# Designing a minibinder against sugar O-acetyltransferase

The target is a sugar O-acetyltransferase from Micrococcales.

Target sequence: MDDNDVLDRCLAGGFVDFHHPSFRLVDQIVQDNAKILAELNTGYRSPAEIRTMLGEITGKRIPESASVALPFRSDFGRHITIGERAFVNADCFFVDLGGITIDDDALIAPRVTILSVNHDPDPIARRSVITAGVHIGRNAWIGAGATICPGVTVGENAVVGAGSVVTKDVAPNTVVGGIPAKHLRDL

Starting binder sequence: GADPAALEMFEMMVGRFLEIFPTEEAEEIAKSLLEKFKESDTEAEENAIINELFAEGDQFIAEEMS

Predicted starting complex, target first:
Amino acid sequence: MDDNDVLDRCLAGGFVDFHHPSFRLVDQIVQDNAKILAELNTGYRSPAEIRTMLGEITGKRIPESASVALPFRSDFGRHITIGERAFVNADCFFVDLGGITIDDDALIAPRVTILSVNHDPDPIARRSVITAGVHIGRNAWIGAGATICPGVTVGENAVVGAGSVVTKDVAPNTVVGGIPAKHLRDL
Amino acid sequence: GADPAALEMFEMMVGRFLEIFPTEEAEEIAKSLLEKFKESDTEAEENAIINELFAEGDQFIAEEMS
Repeated sequence: MDDNDVLDRCLAGGFVDFHHPSFRLVDQIVQDNAKILAELNTGYRSPAEIRTMLGEITGKRIPESASVALPFRSDFGRHITIGERAFVNADCFFVDLGGITIDDDALIAPRVTILSVNHDPDPIARRSVITAGVHIGRNAWIGAGATICPGVTVGENAVVGAGSVVTKDVAPNTVVGGIPAKHLRDL
Repeated sequence: GADPAALEMFEMMVGRFLEIFPTEEAEEIAKSLLEKFKESDTEAEENAIINELFAEGDQFIAEEMS
């Protein structure tokens, strides 16, 4: 598997063999990201500085209309997409190897964890990863302290209550909450 | 006064808040926070008010879950 192939496989979802030599690229990117994050989260940063440094982390342009409050944490960095007018509040943690998309106008409250990676339940394969991308839909509102599990799509305009653990897709125009998150009402 | 770009974003957040919570109580909270935001002089004041809006929304939903 070529270096580029391993990243493509991580984004495609499913099993990715930890033992393949191309996984060194993933480790290098994680290390590079950690260095940028250490700098980002030390001292004061203006909104423009935050967007510039997040551009380095993600390898993508961060829209001038988007806002991300610090501290911001991710383990990989390169598989994050942030849309126009999205707001990501402080203390959020993105495990983004499998891909995380924050769509336009999404509001992410403090201490939200978004996970796109799990490990194989088979003890023999445990060190390898199982990826599944997460999509936070347009204008979604994710309540403080929520956890979004791998492979989940939060539909447009959906609302996730604080402290919820979202294990399945959330339908557009609904409010969900709890552990695990369940339907509360339609909008 | 508040930074114009920050105010525009906060106004959109307030609009979203009121779509989710269409009640007299939420309207009074939104009105109060918007006025405080318009009179803000610093980024720190703006951020604190944004965090108040998030906290109010979280509280309403938590009450719905009980």

All structures and binding changes here are computed predictions, not measurements.

## Trial 1: Phe54 to Leu, Asp58 to Trp, Ile61 to Val, Glu64 to Leu

What happens when these four residues of the binder's third helix change together? Phe54 rests against the target's Phe87, Leu107, Ile108, Ala109 and Trp141. Asp58 hydrogen-bonds to the backbone of target Ala144 and touches Ala162, Ile61 meets target Gly161, and Glu64 forms a salt bridge with target Arg185.

Result: The variant is predicted to bind far worse and cannot be placed reliably on the target. It gives up an aromatic ring and two acidic groups at once, so no single mutation can be blamed.

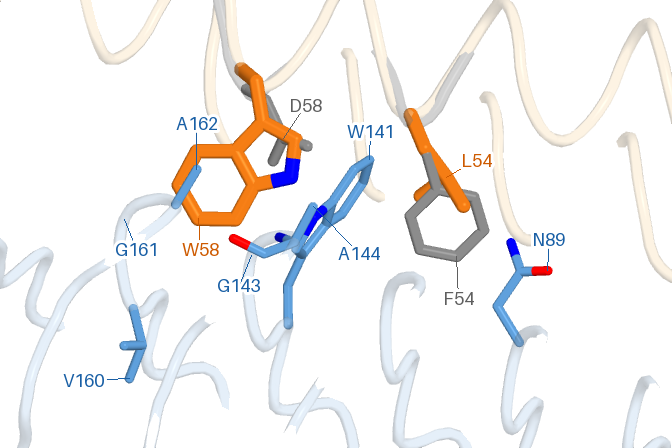
Phe54 to Leu and Asp58 to Trp, overlaid on the earlier design's pose near target Asn89, Trp141, Ala144 and Ala162, with old side chains gray, new ones orange and target residues blue. These views use one predicted model apiece and draw its polar contacts as dashes; only those that persist from model to model count as bonds in the text.

## Trial 2: Met13 to Glu

How does the binder respond to glutamate at position 13? In the first helix, Met13 lies against the target's Phe87 and Leu107.

Result: Predicted binding is much worse, with no dependable pose. Burying a charge against two hydrophobic side chains is probably too costly.

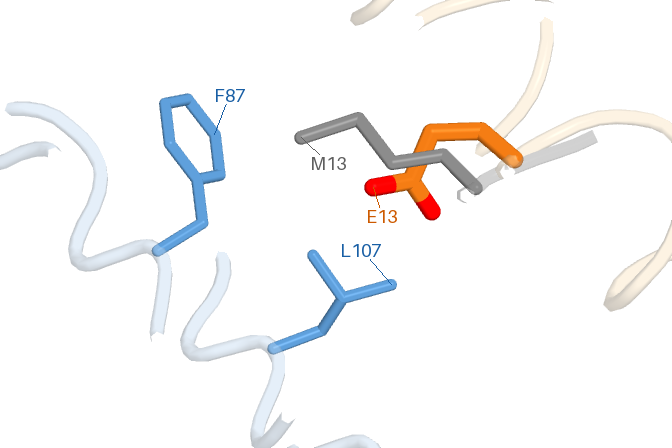
Met13 to Glu, with target Phe87 and Leu107.

## Trial 3: Leu53 to Met

What does methionine do in place of the binder's Leu53, a third-helix residue that only grazes target Trp141?

Result: This design is predicted to bind far worse. Met53 makes no lasting target contact. The binder's Phe21 now reaches Trp141, but its Met12 loses target Arg85, and its Arg16 loses both Trp141 and a hydrogen bond to the Asn139 backbone. The mutation may disturb how the first helix sits.

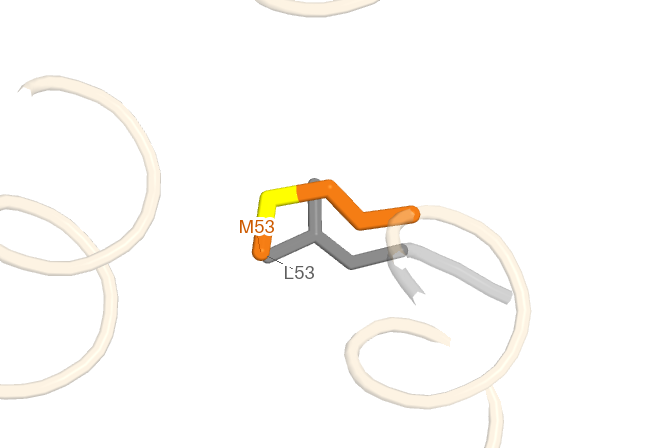
Leu53 to Met, with no target residue near enough to draw.

## Trial 4: Met13 to Ile, Arg16 to Gln, Asp58 to Leu, Glu64 to Asp

What follows from changing two residues in each contacting helix? Met13 touches target Phe87 and Leu107. Arg16 lies along target Leu107, Asn139, Trp141 and Asn157, hydrogen-bonding to both asparagine backbones. Asp58 bonds to target Ala144, and Glu64 pairs with target Arg185.

Result: The combination is predicted to bind much worse, and its position is uncertain. Shorter side chains at 16 and 64 may fall short of their partners, and Leu58's side chain cannot hydrogen-bond, but these effects cannot be separated.

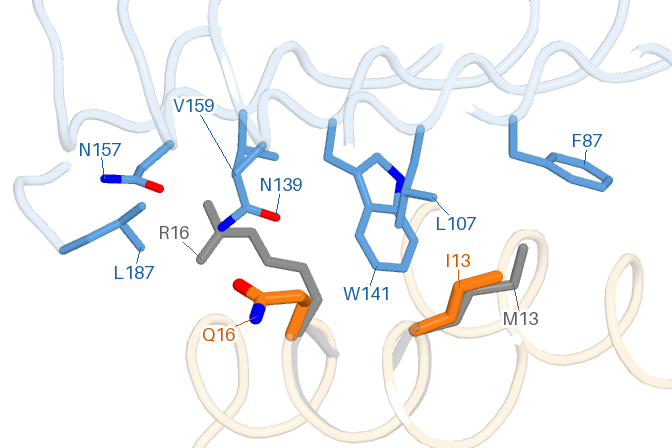
Arg16 to Gln and Met13 to Ile, overlaid on the earlier design's pose near target Phe87, Leu107, Asn139, Trp141 and Asn157.

## Trial 5: Arg16 to Trp

How does tryptophan compare with the binder's Arg16, which runs past target Leu107 and Trp141 and bonds to the backbones of Asn139 and Asn157?

Result: With tryptophan, the binder is predicted to bind far worse and finds no convincing placement. A rigid ring probably cannot match arginine's flexible reach and hydrogen-bonding tip.

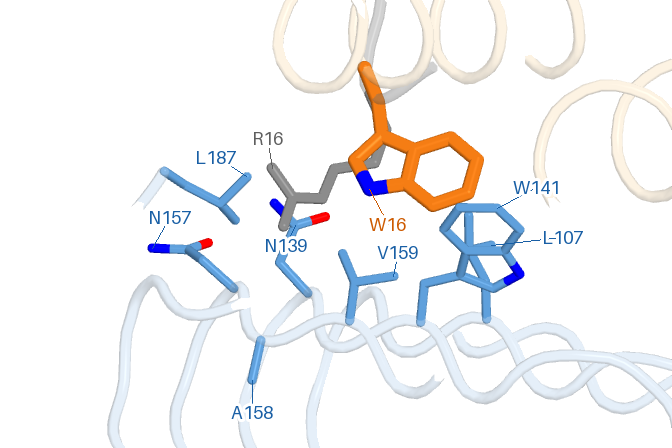
Arg16 to Trp, with target Leu107, Asn139, Trp141 and Asn157.

## Trial 6: Phe54 to Val

What if the binder's Phe54 alone becomes valine? Its ring sits among target Phe87, Leu107, Ile108, Ala109 and Trp141.

Result: Predicted binding falls sharply, and no reliable pose emerges. Valine is hydrophobic but likely too small to cover this patch. Lost coverage could also have contributed with leucine in trial 1.

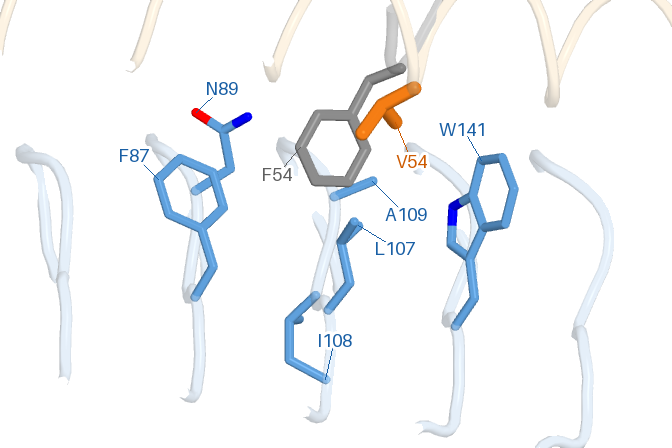
Phe54 to Val, with target Phe87, Leu107, Ile108, Ala109 and Trp141.

## Trial 7: Met65 to Phe

What does an aromatic ring do near the end of the third helix, where the binder's Met65 touches target Gly177 and Leu184?

Result: The variant is predicted to bind worse. Phe65 keeps both contacts and adds target Gly178, so the contacts alone do not explain the decline. Flexible methionine may fit this surface more comfortably.

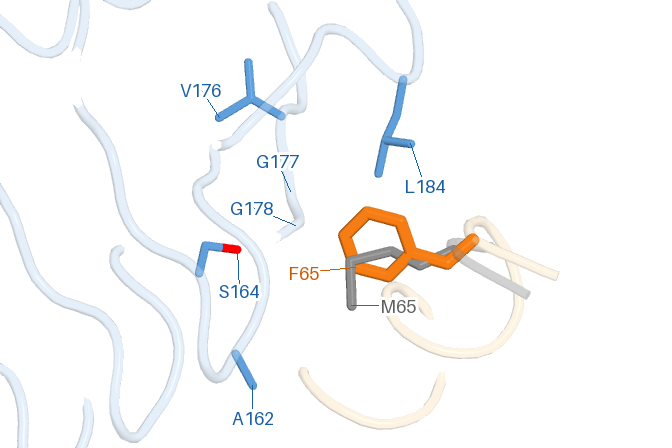
Met65 to Phe, with target Gly177, Gly178 and Leu184.

## Trial 8: Asn47 to Gln

What comes of lengthening the binder's Asn47, a third-helix residue with no consistent target contact?

Result: This design is predicted to bind better and becomes the current lead. Gln47 hydrogen-bonds to target Asn89. The extra methylene probably brings the same amide group within reach of a partner.

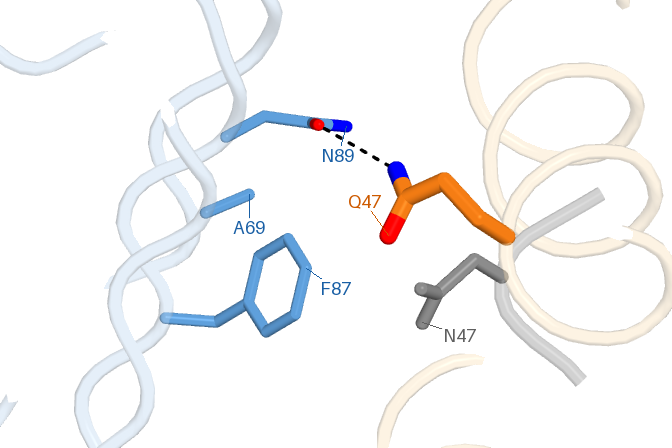
Asn47 to Gln, with target Ala69, Phe87 and Asn89.

## Trial 9: Met9 to His, Arg16 to Gln, Asn51 to Leu, Ile61 to Leu

How does the current lead, now carrying Gln47, take these four mutations? Its Met9 touches target Phe87, and Arg16 lies along target Leu107, Asn139 and Trp141. Asn51 hydrogen-bonds to target Asn89, while Ile61 meets target Gly161 and Val175.

Result: The variant is predicted to bind far worse, with no trustworthy pose. Losing Arg16's reach or Asn51's amide could each contribute, though neither is isolated here.

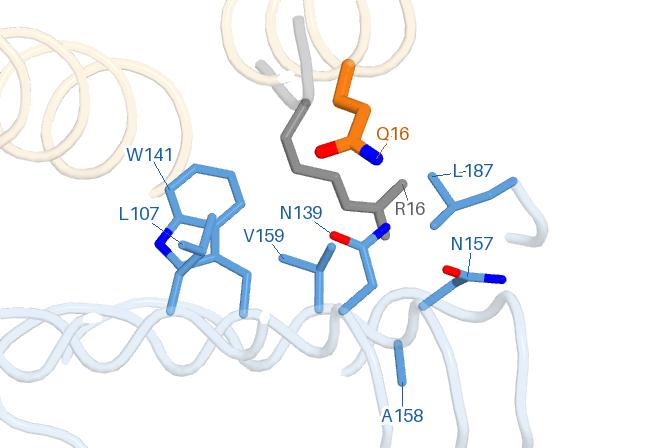
Arg16 to Gln, with target Leu107, Asn139, Trp141 and Asn157.

## Trial 10: Glu39 to Asn

What is the effect of neutralizing the binder's Glu39, which sits in the second helix and has no regular target contact?

Result: Predicted binding is about the same, and the current lead stays. Asn39 also makes no lasting contact, so this charge seems to matter little.

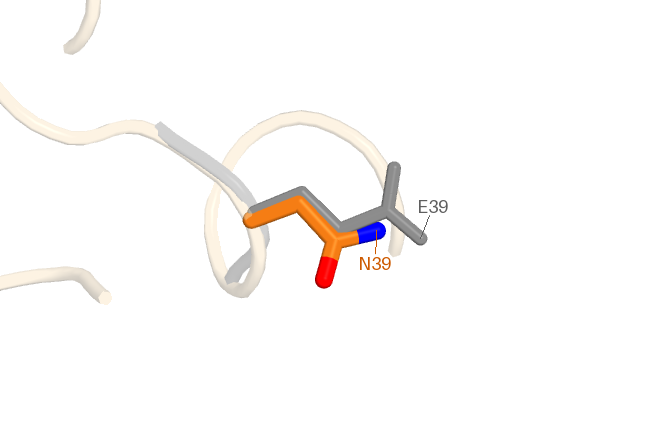
Glu39 to Asn, with no target residue close enough to show.

## Trial 11: Met9 to Tyr

What happens when tyrosine replaces the binder's Met9, a first-helix residue resting against target Phe87?

Result: The design is predicted to bind much worse. Yet Tyr9 touches target Arg85 and Phe87 and hydrogen-bonds to the backbones of Arg85 and Ala86. These contacts do not account for the drop, and they show that added bonds need not improve a design.

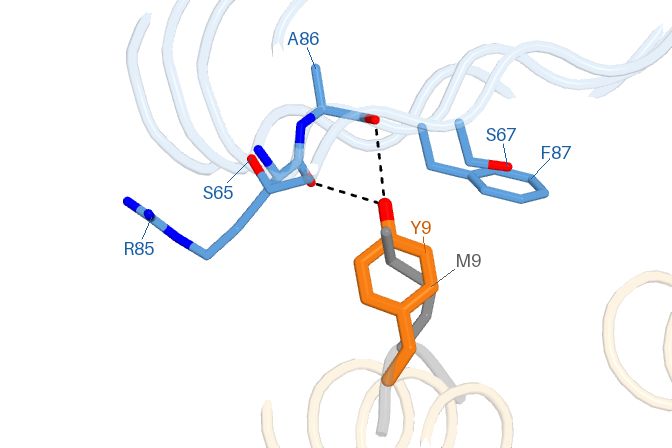
Met9 to Tyr, with target Arg85, Ala86 and Phe87.

## Trial 12: Ile50 to Leu

Does it matter which isomer occupies position 50 in the binder's third helix? Ile50 leans against target Phe87.

Result: Leucine is predicted to bind far worse, leaving the binder's placement unresolved. Since size and hydrophobicity hardly change, the position of the branch is the likely cause.

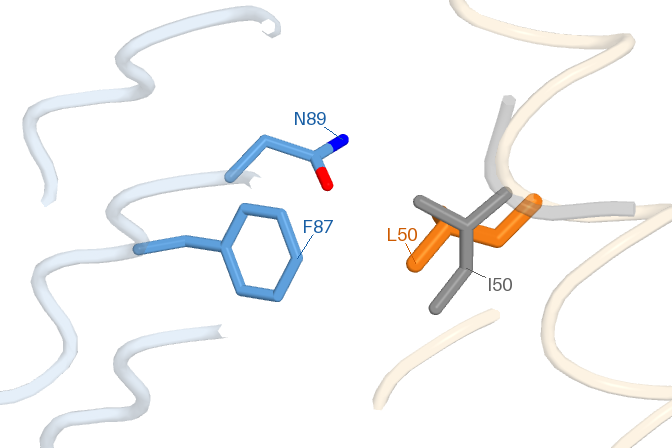
Ile50 to Leu, with target Phe87 and Asn89.

## Trial 13: Met13 to Leu

How does leucine fare in place of the binder's Met13, beside target Phe87 and Leu107?

Result: Here too, the variant is predicted to bind far worse. Leu13 keeps Leu107 but loses Phe87, and the binder's Asp58 loses its bond to target Ala144. Together with the glutamate result, this suggests the site needs a side chain that is both nonpolar and long.

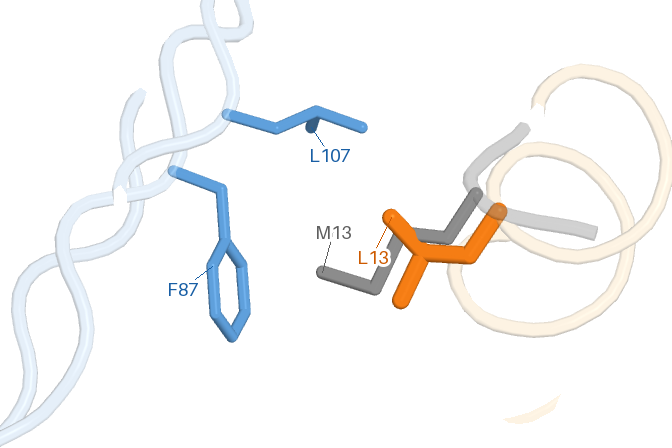
Met13 to Leu, with target Phe87 and Leu107.

## Trial 14: Glu43 to Trp

What does tryptophan change early in the third helix, where the binder's Glu43 touches and hydrogen-bonds to target Tyr44?

Result: The binder is predicted to bind worse. Trp43 still touches Tyr44, but that hydrogen bond is gone, as is the one between binder Gln47 and target Asn89. The ring's contact apparently does not make up for them.

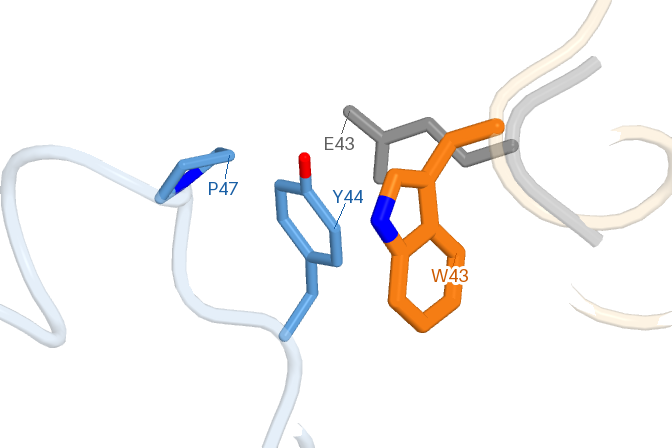
Glu43 to Trp, with target Tyr44 and Pro47.

## Trial 15: Gly57 to Ala

What does adding a methyl group do at the binder's Gly57, which has no stable target contact in the third helix?

Result: The variant is predicted to bind better and takes over as the current lead. Ala57 and the binder's Leu53 both now rest against target Trp141, although Asp58 loses its bond to target Ala144. The methyl likely fills a small gap, and alanine may also steady the helix.

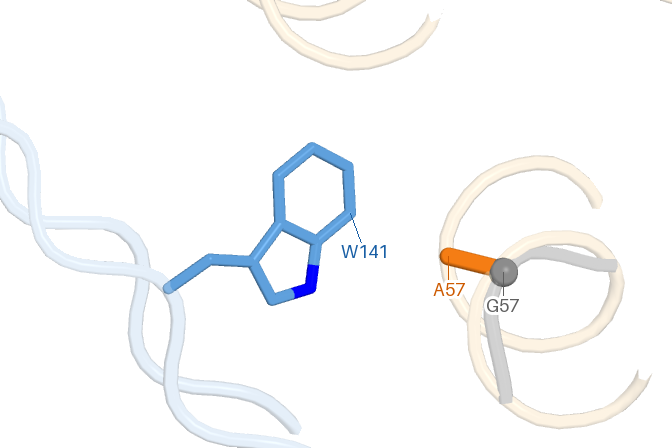
Gly57 to Ala, with target Trp141.

## Trial 16: Gly15 to Ser, Lys36 to Arg, Glu43 to Gln, Ile61 to Val

How do these mutations affect the current lead, which has Gln47 and Ala57? Its Gly15 in the first helix and Lys36 in the second make no sustained target contact. Glu43 hydrogen-bonds to target Tyr44, and Ile61 touches target Gly161 and Val175.

Result: Together they are predicted to bind better, and all four are kept. Ser15 and Arg36 remain out of contact, Gln43 and Val61 preserve their predecessors' contacts, and binder Asp58 regains its bond to target Ala144. That bond may help, but no single mutation can be credited. Val61 also appeared in trial 1, so a poor combination need not rule out each member.

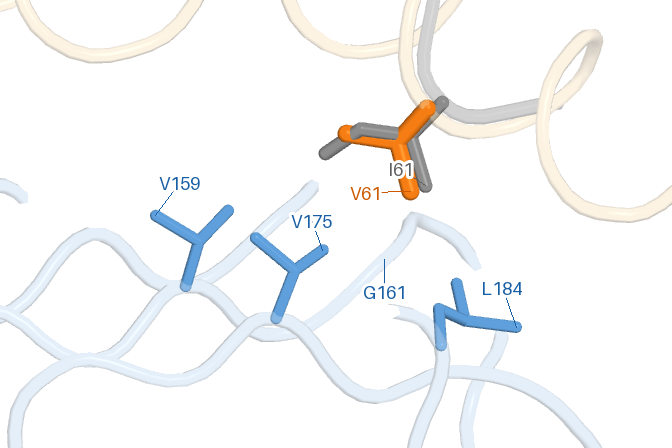
Ile61 to Val, with target Val159, Gly161, Val175 and Leu184.

## The final design

The best design comes from trial 16 and carries Ser15, Arg36, Gln43, Gln47, Ala57 and Val61. It is predicted to bind far better than the starting binder, with a confidently modelled interface.

Final binder sequence: GADPAALEMFEMMVSRFLEIFPTEEAEEIAKSLLERFKESDTQAEEQAIINELFAEADQFVAEEMS

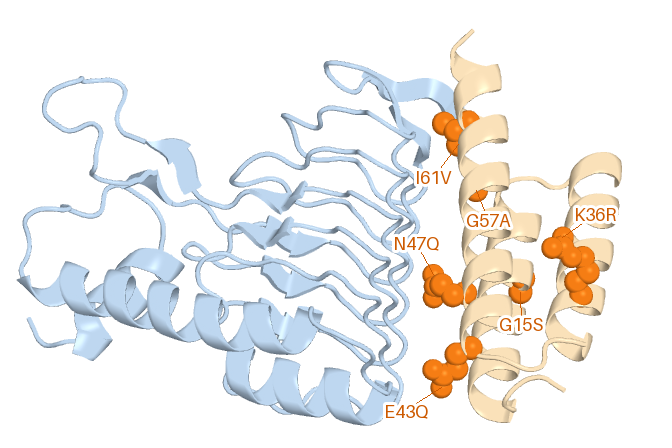
The whole final complex, with the target pale blue, the binder pale orange and side chains that differ from the start as orange spheres.

## What does this target want from a binder?

The predictions favor a closely fitted hydrophobic center over the target's Phe87, Leu107 and Trp141. On the binder, that means aromatic Phe54, flexible methionines at 9 and 13, and beta-branched Ile50, with Leu53 and a small Ala57 beside Trp141. Binder Met12, Phe17 and Ile20 also contact the target but were not varied.

Around this center, the predictions favor polar side chains long enough to reach their partners: binder Arg16 for the backbone of target Asn157, Gln47 for target Asn89, and Gln or Glu at 43 for target Tyr44. Binder Asn51, Asp58 and Glu64 engage target Asn89, Ala144 and Arg185 respectively, though they were changed only in combinations. Toward the end of the third helix, Val61 and Met65 provide nonpolar contact.

The predictions argue against a charge at binder position 13, a small side chain at 54, and the aromatic replacements tried at 9, 16, 43 and 65. Even mild hydrophobic swaps at 13, 50 and 53 are costly. Both single mutations that improve predicted binding add just one carbon to a residue that previously made no steady contact.